# Mutational analysis of a nanobody against a bacterial VOC family protein

The target is a bacterial protein of the VOC family: MLKLDHFGFVTKDLEKCVRFYEACLAPLGLKLTERGDGFALFGTDPKSPFLWVGTLRPETWTDQHGPGRSPLHMAFSTTDRAEVDAFHQRGLAAGGRDNGAPGPRVGAYKYYAAFLLDPDGNNIEACVREM

The starting binder is a nanobody of 124 residues: QVQLQESGGGLVQAGGSLRLSCATSTHSLRRYTMAWFRQAPGKEREFVAVLLRGYRAPDYANSVKNRFTISRDNAKNTVYLQMNSLKPEDTAVYYCAAKESLYGVLRPEFYDNWGQGTQVTVSS

Residues are numbered sequentially along each chain, without an antibody numbering scheme. The site combines strand residues of the target, including Glu34, Phe39 and Trp52, with the loops around its Asp37, Pro46 and Arg57. In the starting complex, the binder's CDR2 runs along target Leu56 to Glu59 and reaches the Asp37 loop, while CDR3 lies across target Glu34, Phe39 and the Pro46 loop. Binder Arg30 in CDR1 and Lys65 in the framework form salt bridges with target Glu59 and Asp37, respectively.

Every structure and binding outcome discussed here is a computational prediction, not a measurement. Each variant is made from, and compared with, the best design so far, called the parent.

## Y55F/P58G/Y103R

The variant Y55F/P58G/Y103R is a far better predicted binder and becomes the parent. In CDR2, Phe55 keeps the tyrosine's contacts with target Trp52 and Leu56 to Pro58, and position 58 remains peripheral. In CDR3, Tyr103 rests on target Pro49, whereas Arg103 lies against target Pro46, Lys47 and Phe50 and hydrogen-bonds to the backbone of Pro46 and Ser48. Binder Arg107 and Phe110 lose their contacts with this loop. Arginine's hydrogen-bond donors suit exposed carbonyls and plausibly explain the gain, although the three mutations are not separated.

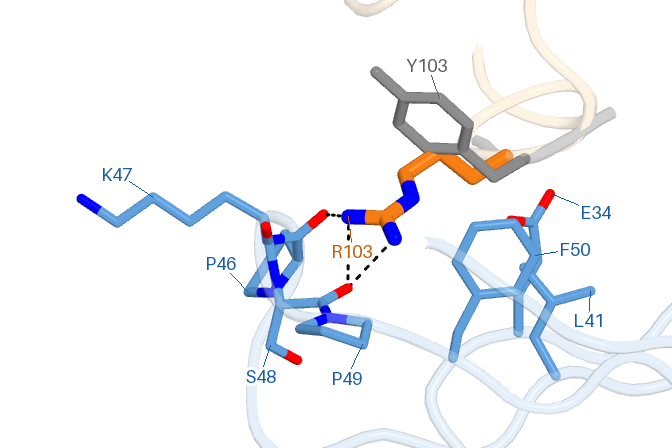
Y103R is shown beside target Pro46 to Phe50, with the old side chain gray, the new one orange and target residues blue. Only one of the repeated predictions is pictured each time, with dashes for its possible hydrogen bonds; a bond that most other predictions lack is treated as absent in the text.

## L106F

L106F is predicted to bind more weakly and is not kept. Leu106 in CDR3 contacts target Glu34 and Phe39, with a backbone hydrogen bond to the former. Phenylalanine lacks that bond and spreads onto target Arg35 and Gly36. The broader contact brings no benefit, perhaps because a rigid ring fits this edge less well than an aliphatic chain.

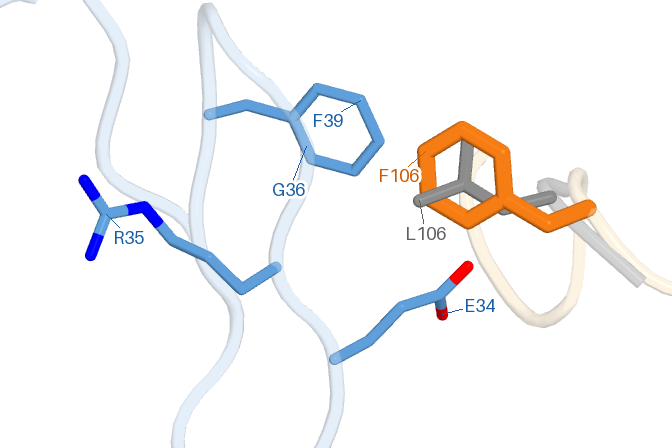
L106F is shown with target Glu34, Arg35, Gly36 and Phe39.

## G54Y/S101A

G54Y/S101A comes out ahead in the prediction, and both mutations are carried forward. Tyr54 in CDR2 makes the same backbone hydrogen bond to target Glu59 as glycine, and CDR3 position 101 has no persistent contact in either form. Elsewhere, framework Asn74 gains a hydrogen bond to target Glu59, and binder Arg103 reaches target Leu41. The benefit may be indirect, since the mutated residues' own contacts do not explain it.

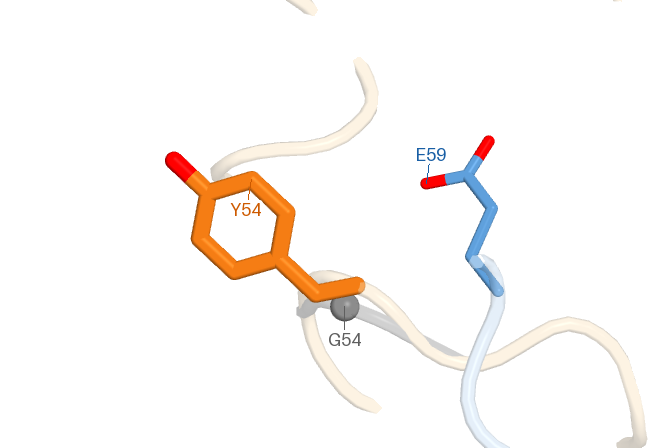
G54Y is shown next to target Glu59.

## A57D

A57D is predicted to bind more tightly and gives the new parent. Alanine at this CDR2 position only grazes target Leu56 and Arg57. Aspartate sits against both, forming a hydrogen bond with the arginine's backbone and a salt bridge with its side chain. Binder Arg56 also gains a bond to the backbone of target Trp61. These polar links appear to outweigh the withdrawal of binder Leu52 from target Phe39 and Leu56.

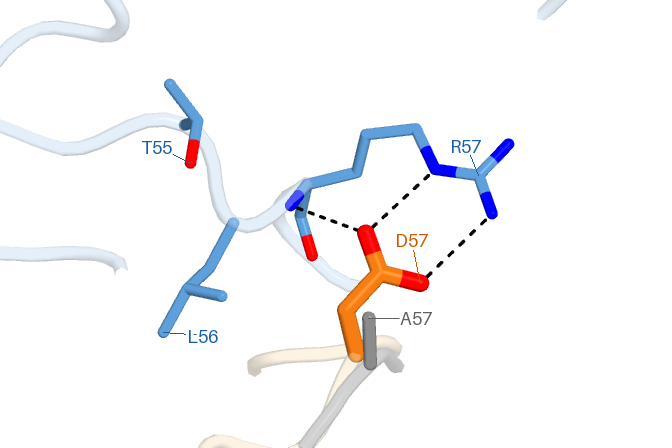
A57D is shown with target Thr55, Leu56 and Arg57.

## D57A/R103Y

The double reversion D57A/R103Y falls far behind in the prediction, so the parent stands. Binder Ala57 gives up both polar links to target Arg57, and neighbouring Arg56 loses its bonds to the target backbone. Binder Tyr103 touches target Lys47 and Pro49 without the arginine's hydrogen bonds. Both CDRs lose anchoring, and each probably contributes to the decline.

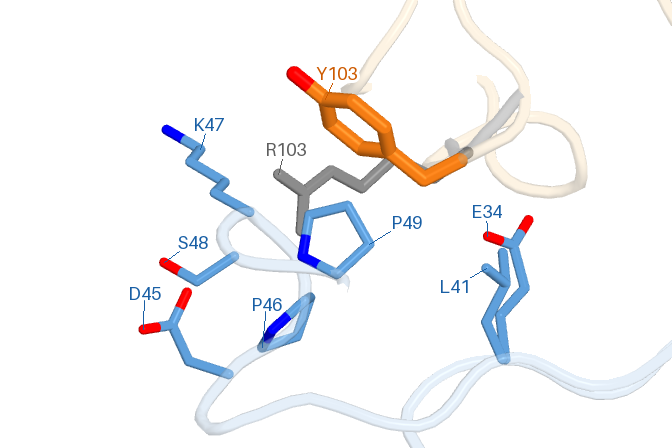
R103Y is shown with target Leu41 and Asp45 to Pro49.

## L52W

L52W gives a far poorer predicted binder and is discarded. The parent's Leu52 in CDR2 contacts target Trp52, whereas the new indole lies on target Phe39 and Leu56. Binder Asp59 loses its contact with target Phe39, and contacts shift in CDR1 and CDR3. The large ring may displace its neighbours even though it finds hydrophobic partners.

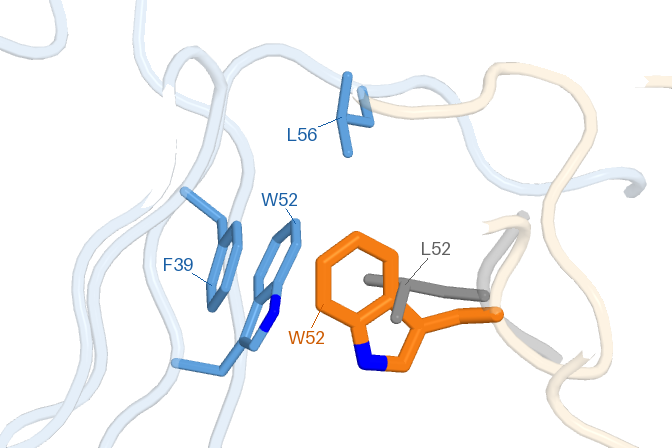
Binder mutation L52W is shown with target Phe39, Trp52 and Leu56.

## D57R/G104K

D57R/G104K is expected to hurt binding greatly and is not adopted. Arginine at binder position 57 loses the hydrogen bond and salt bridge to target Arg57 and brings a like charge near it. Lys104 in CDR3 retains the backbone bond to target Glu34 and adds contact with target Pro46. Position 57 is thus the likelier cause, though a cost from replacing glycine is not excluded.

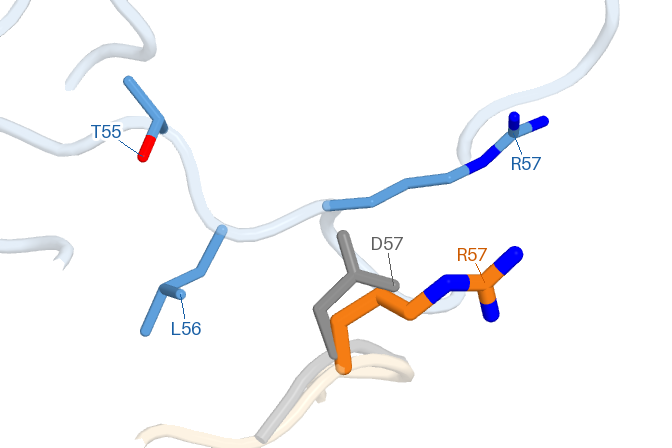
D57R is shown beside target Thr55, Leu56 and Arg57.

## V105R

With V105R, predicted binding is much weaker, and the parent is retained. The backbone bond from this CDR3 position to target Glu34 survives, but valine's contact with target Phe39 disappears, as does that of binder Arg103 with target Leu41. A long, charged side chain appears to be a poor substitute for a compact hydrophobic one here.

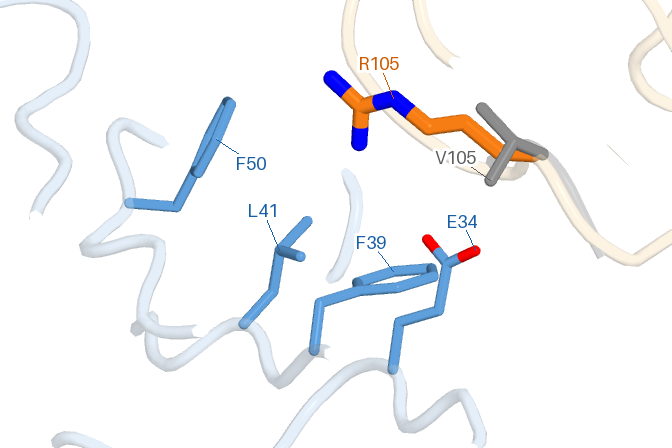
V105R is shown with target Glu34, Phe39, Leu41 and Phe50.

## D57S

D57S comes out about level in the prediction, so the parent keeps aspartate. Serine preserves the hydrogen bond to the backbone of target Arg57 while giving up the salt bridge and close packing. This suggests that a short hydrogen-bonding side chain matters more here than negative charge.

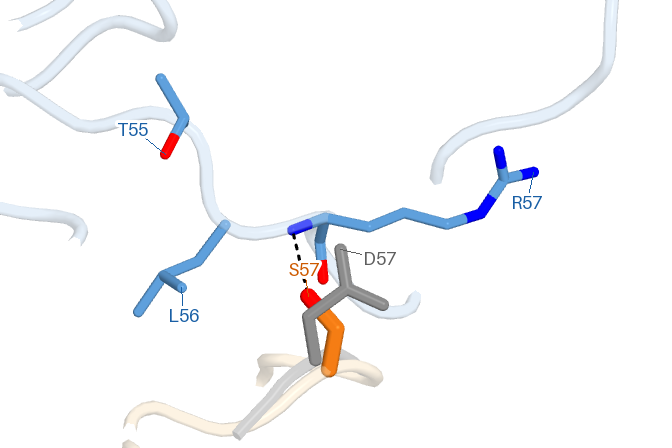
D57S is shown with target Thr55 to Arg57.

## R30S/D57A/R103Y

R30S/D57A/R103Y is far inferior by the computed score and is set aside. Binder Ser30 cannot replace arginine's salt bridge to target Glu59, while Ala57 and Tyr103 again forfeit hydrogen bonds to the target backbone. Because the two reversions already cause a large predicted loss together, the importance of binder Arg30 remains unresolved.

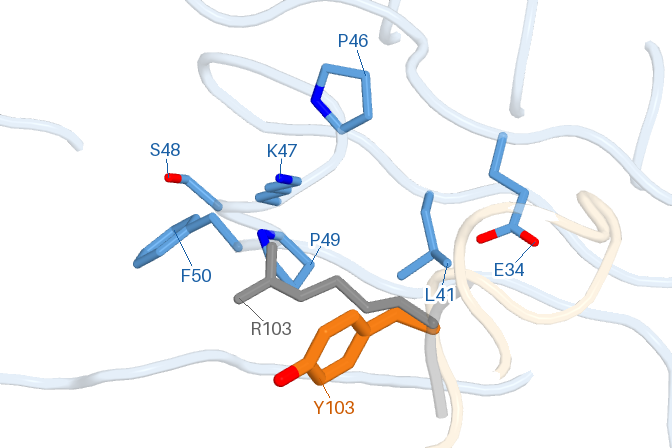
R103Y is shown with target Leu41 and Pro46 to Phe50.

## R56K/L106I

R56K/L106I leaves predicted binding essentially unchanged and does not replace the parent. Lys56 in CDR2 keeps the bonds to the backbone of target Arg57 and Trp61. Binder Ile106, like the parent's leucine, contacts target Phe39, and it also touches target Glu34. Both mutations conserve side-chain character, which probably explains their tolerance.

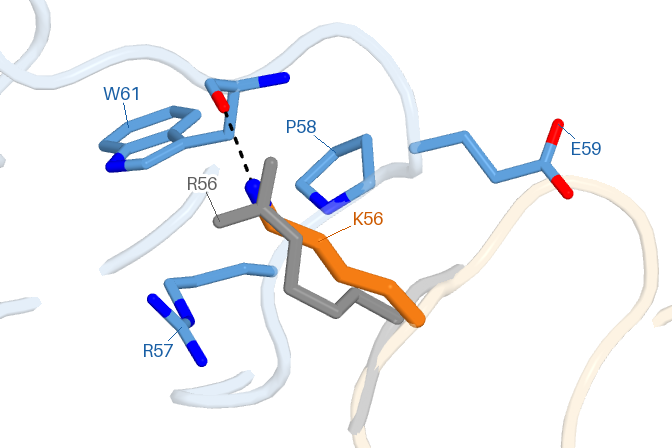
R56K is shown with target Arg57, Pro58, Glu59 and Trp61.

## Y54S/D57L/R103K

Y54S/D57L/R103K is a much poorer predicted binder and is dropped. Binder Ser54 keeps the backbone bond to target Glu59. Binder Lys103 still bonds to target Pro46 and Ser48 but packs less extensively along their loop. Binder Leu57 touches target Arg57 without either polar link. That loss is a plausible cause, although the other mutations may share responsibility.

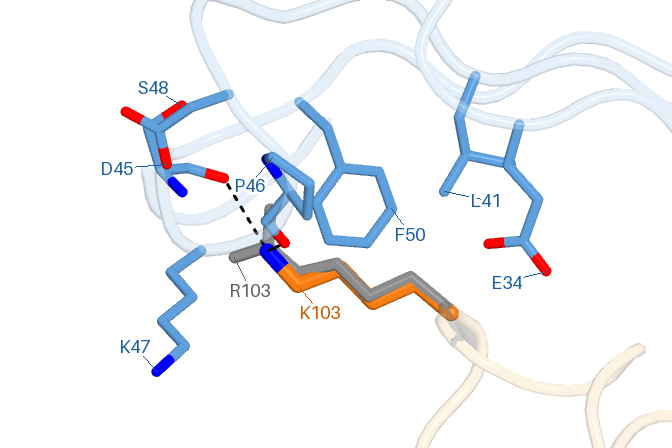
R103K is shown with target Leu41, Asp45 to Ser48 and Phe50.

## D59W/G104Q/L106Y

The prediction places D59W/G104Q/L106Y far behind, leaving the parent in place. Asp59 in CDR2 hydrogen-bonds to the backbone of target Asp37 and Gly38. Tryptophan loses these bonds and reaches target Leu56, while binder Asp57 loses its bond to the target backbone. Binder Gln104 keeps its link to target Glu34, and Tyr106 extends to target Gly36. Bulk at positions 59 and 106 may both contribute.

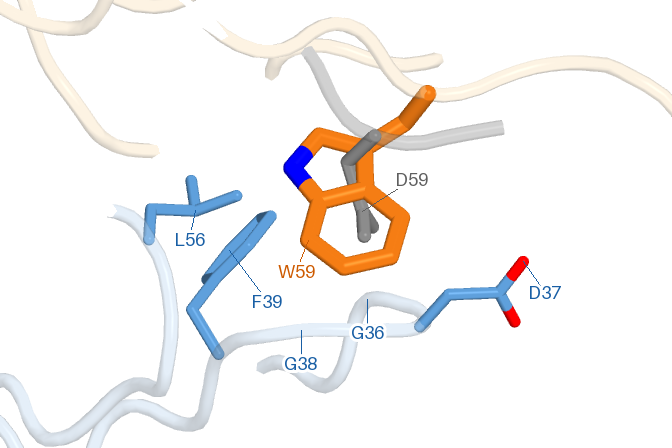
D59W is shown with target Gly36 to Phe39 and Leu56.

## D57T

D57T is predicted to bind about as well as the parent, which is retained. Threonine contacts target Arg57 and hydrogen-bonds to its backbone without a salt bridge. Its agreement with serine strengthens the inference that this hydrogen bond is the useful feature at binder position 57.

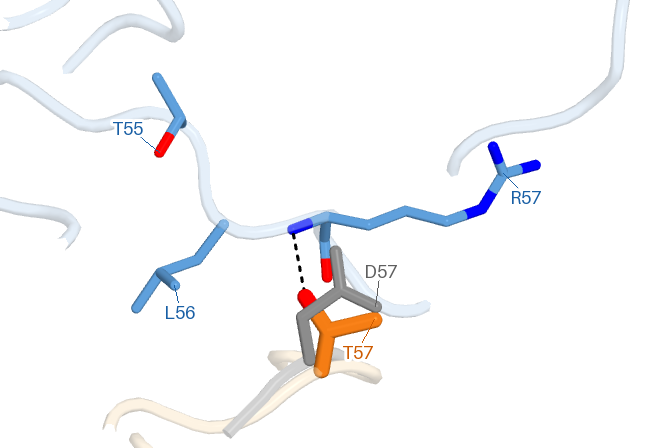
D57T is shown alongside target Thr55, Leu56 and Arg57.

## R103D/V105H

R103D/V105H is expected to hurt binding and is not carried forward. Binder Asp103 touches only target Lys47, and its carboxylate cannot donate hydrogen bonds to the loop's carbonyls. Binder His105 retains valine's contacts with target Glu34 and Phe39, although adjacent Gly104 loses its bond to that glutamate. The contacts point mainly to position 103 without isolating it.

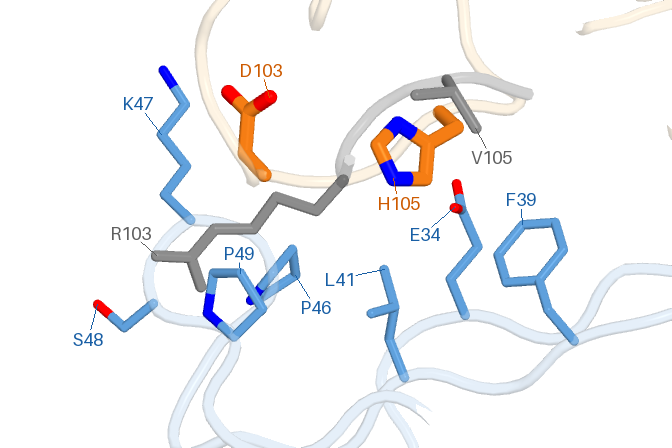
R103D/V105H is shown with target Glu34, Phe39, Leu41 and Pro46 to Pro49.

## D59R

D59R is predicted to bind far more weakly and is rejected. Arginine turns a like-charge pairing with target Asp37 into a salt bridge. However, it loses the bond to target Gly38 and extends onto target Leu56, while binder Arg56 and Asp57 lose bonds to the backbone of target Trp61 and Arg57, respectively. Disturbance of CDR2 apparently outweighs the charge complementarity.

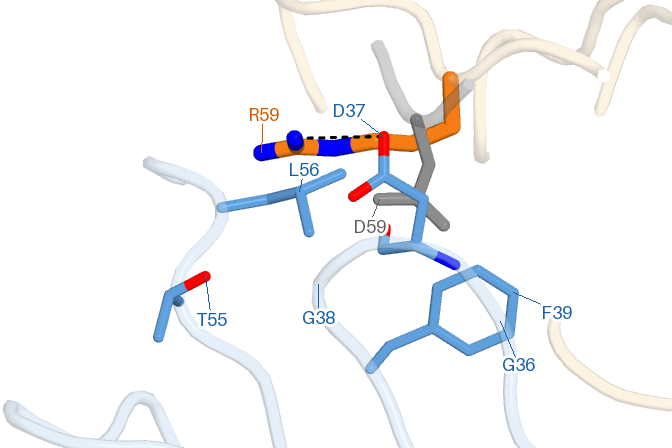
D59R is shown with target Gly36 to Phe39, Thr55 and Leu56.

## F55M/D59S/G104Y

F55M/D59S/G104Y makes little difference to the prediction, and the parent stays. Binder Met55 keeps hydrophobic contact with target Trp52, Leu56 and Pro58, and the small Ser59 still bonds to the backbone of target Asp37. Binder Tyr104 retains its bond to target Glu34 and takes over packing against target Pro46 from Arg103. Each mutation may be tolerated, or small effects may cancel.

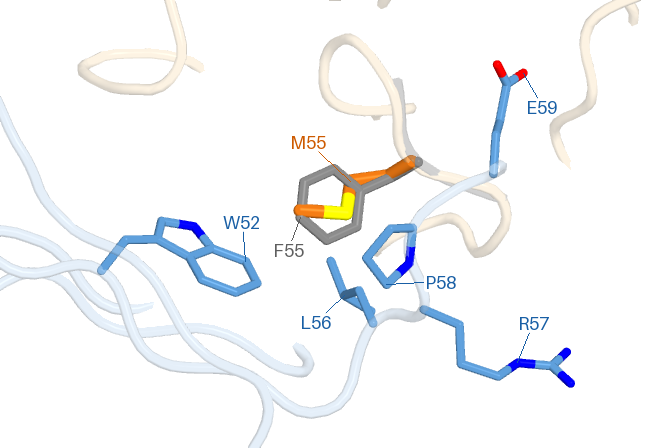
F55M is shown with target Trp52 and Leu56 to Glu59.

## R103E/L106F

R103E/L106F is inferior by the computed score and is not kept. Binder Glu103 touches target Pro49 but lacks the arginine's hydrogen bonds. Binder Phe106 again spreads onto target Arg35 and Gly36, and Val105 loses contact with target Phe39. Since L106F alone is unfavourable in an earlier parent, the glutamate's share is uncertain.

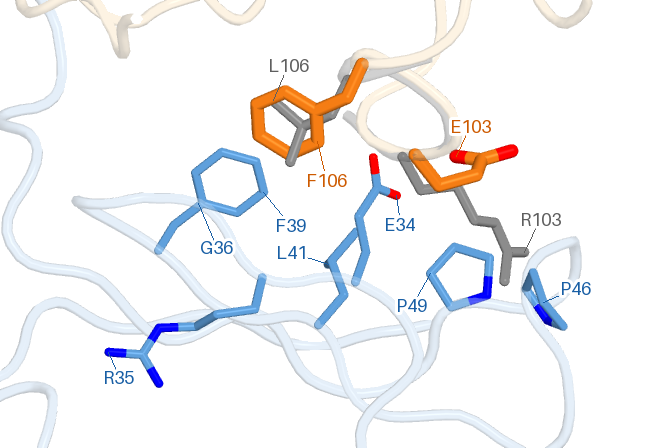
R103E/L106F is shown with target Glu34 to Gly36, Phe39, Pro46 and Pro49.

## The final design and the requirements of the site

The best design overall carries G54Y/Y55F/A57D/P58G/S101A/Y103R and is a far better predicted binder than the start, with a confidently modelled interface.

Its sequence is: QVQLQESGGGLVQAGGSLRLSCATSTHSLRRYTMAWFRQAPGKEREFVAVLLRYFRDGDYANSVKNRFTISRDNAKNTVYLQMNSLKPEDTAVYYCAAKEALRGVLRPEFYDNWGQGTQVTVSS

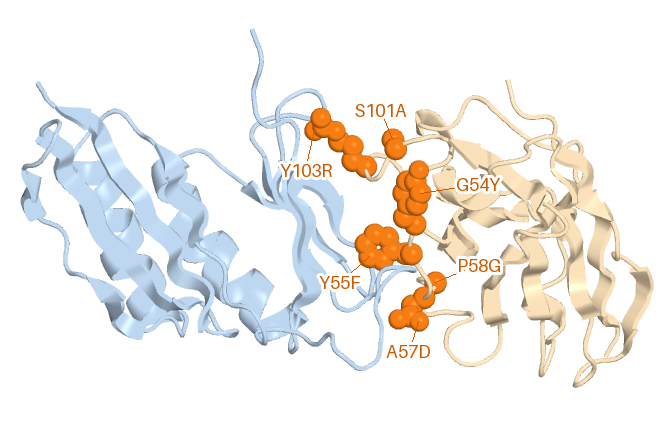
The final complex is shown with the target pale blue, the binder pale orange and the side chains that differ from the start as orange spheres.

The predictions favour a binder that hydrogen-bonds to the backbone of the target's loops. In CDR2, position 57 calls for a short polar side chain that reaches the backbone of target Arg57, with aspartate, serine and threonine serving about equally. Position 59 likewise suits aspartate, or possibly serine, against the target's Asp37 loop. A hydrophobic residue at 55 covers target Trp52, Leu56 and Pro58, while arginine or lysine at 56 bonds to the backbone of target Trp61.

In CDR3, the favoured arrangement has arginine at 103, bonding to target Pro46 and Ser48 while lying against Leu41 and Phe50. The backbone at 104 and 105 engages target Glu34, and aliphatic residues at 105 and 106 cover target Phe39. Around this core, binder Arg30, Arg72 and Asn74 meet target Glu59 and binder Lys65 pairs with target Asp37, although none is tested alone.

The predictions argue against tryptophan at binder position 52, arginine at 59 or 105, and phenylalanine at 106, and they prefer the short polar residues to alanine at 57. With less certainty, because the evidence comes from combined mutations, they also disfavour leucine or arginine at 57, tryptophan at 59, and tyrosine or acidic residues at 103. On this surface, added bulk or a new salt bridge is not expected to compensate for lost hydrogen bonds to the target backbone.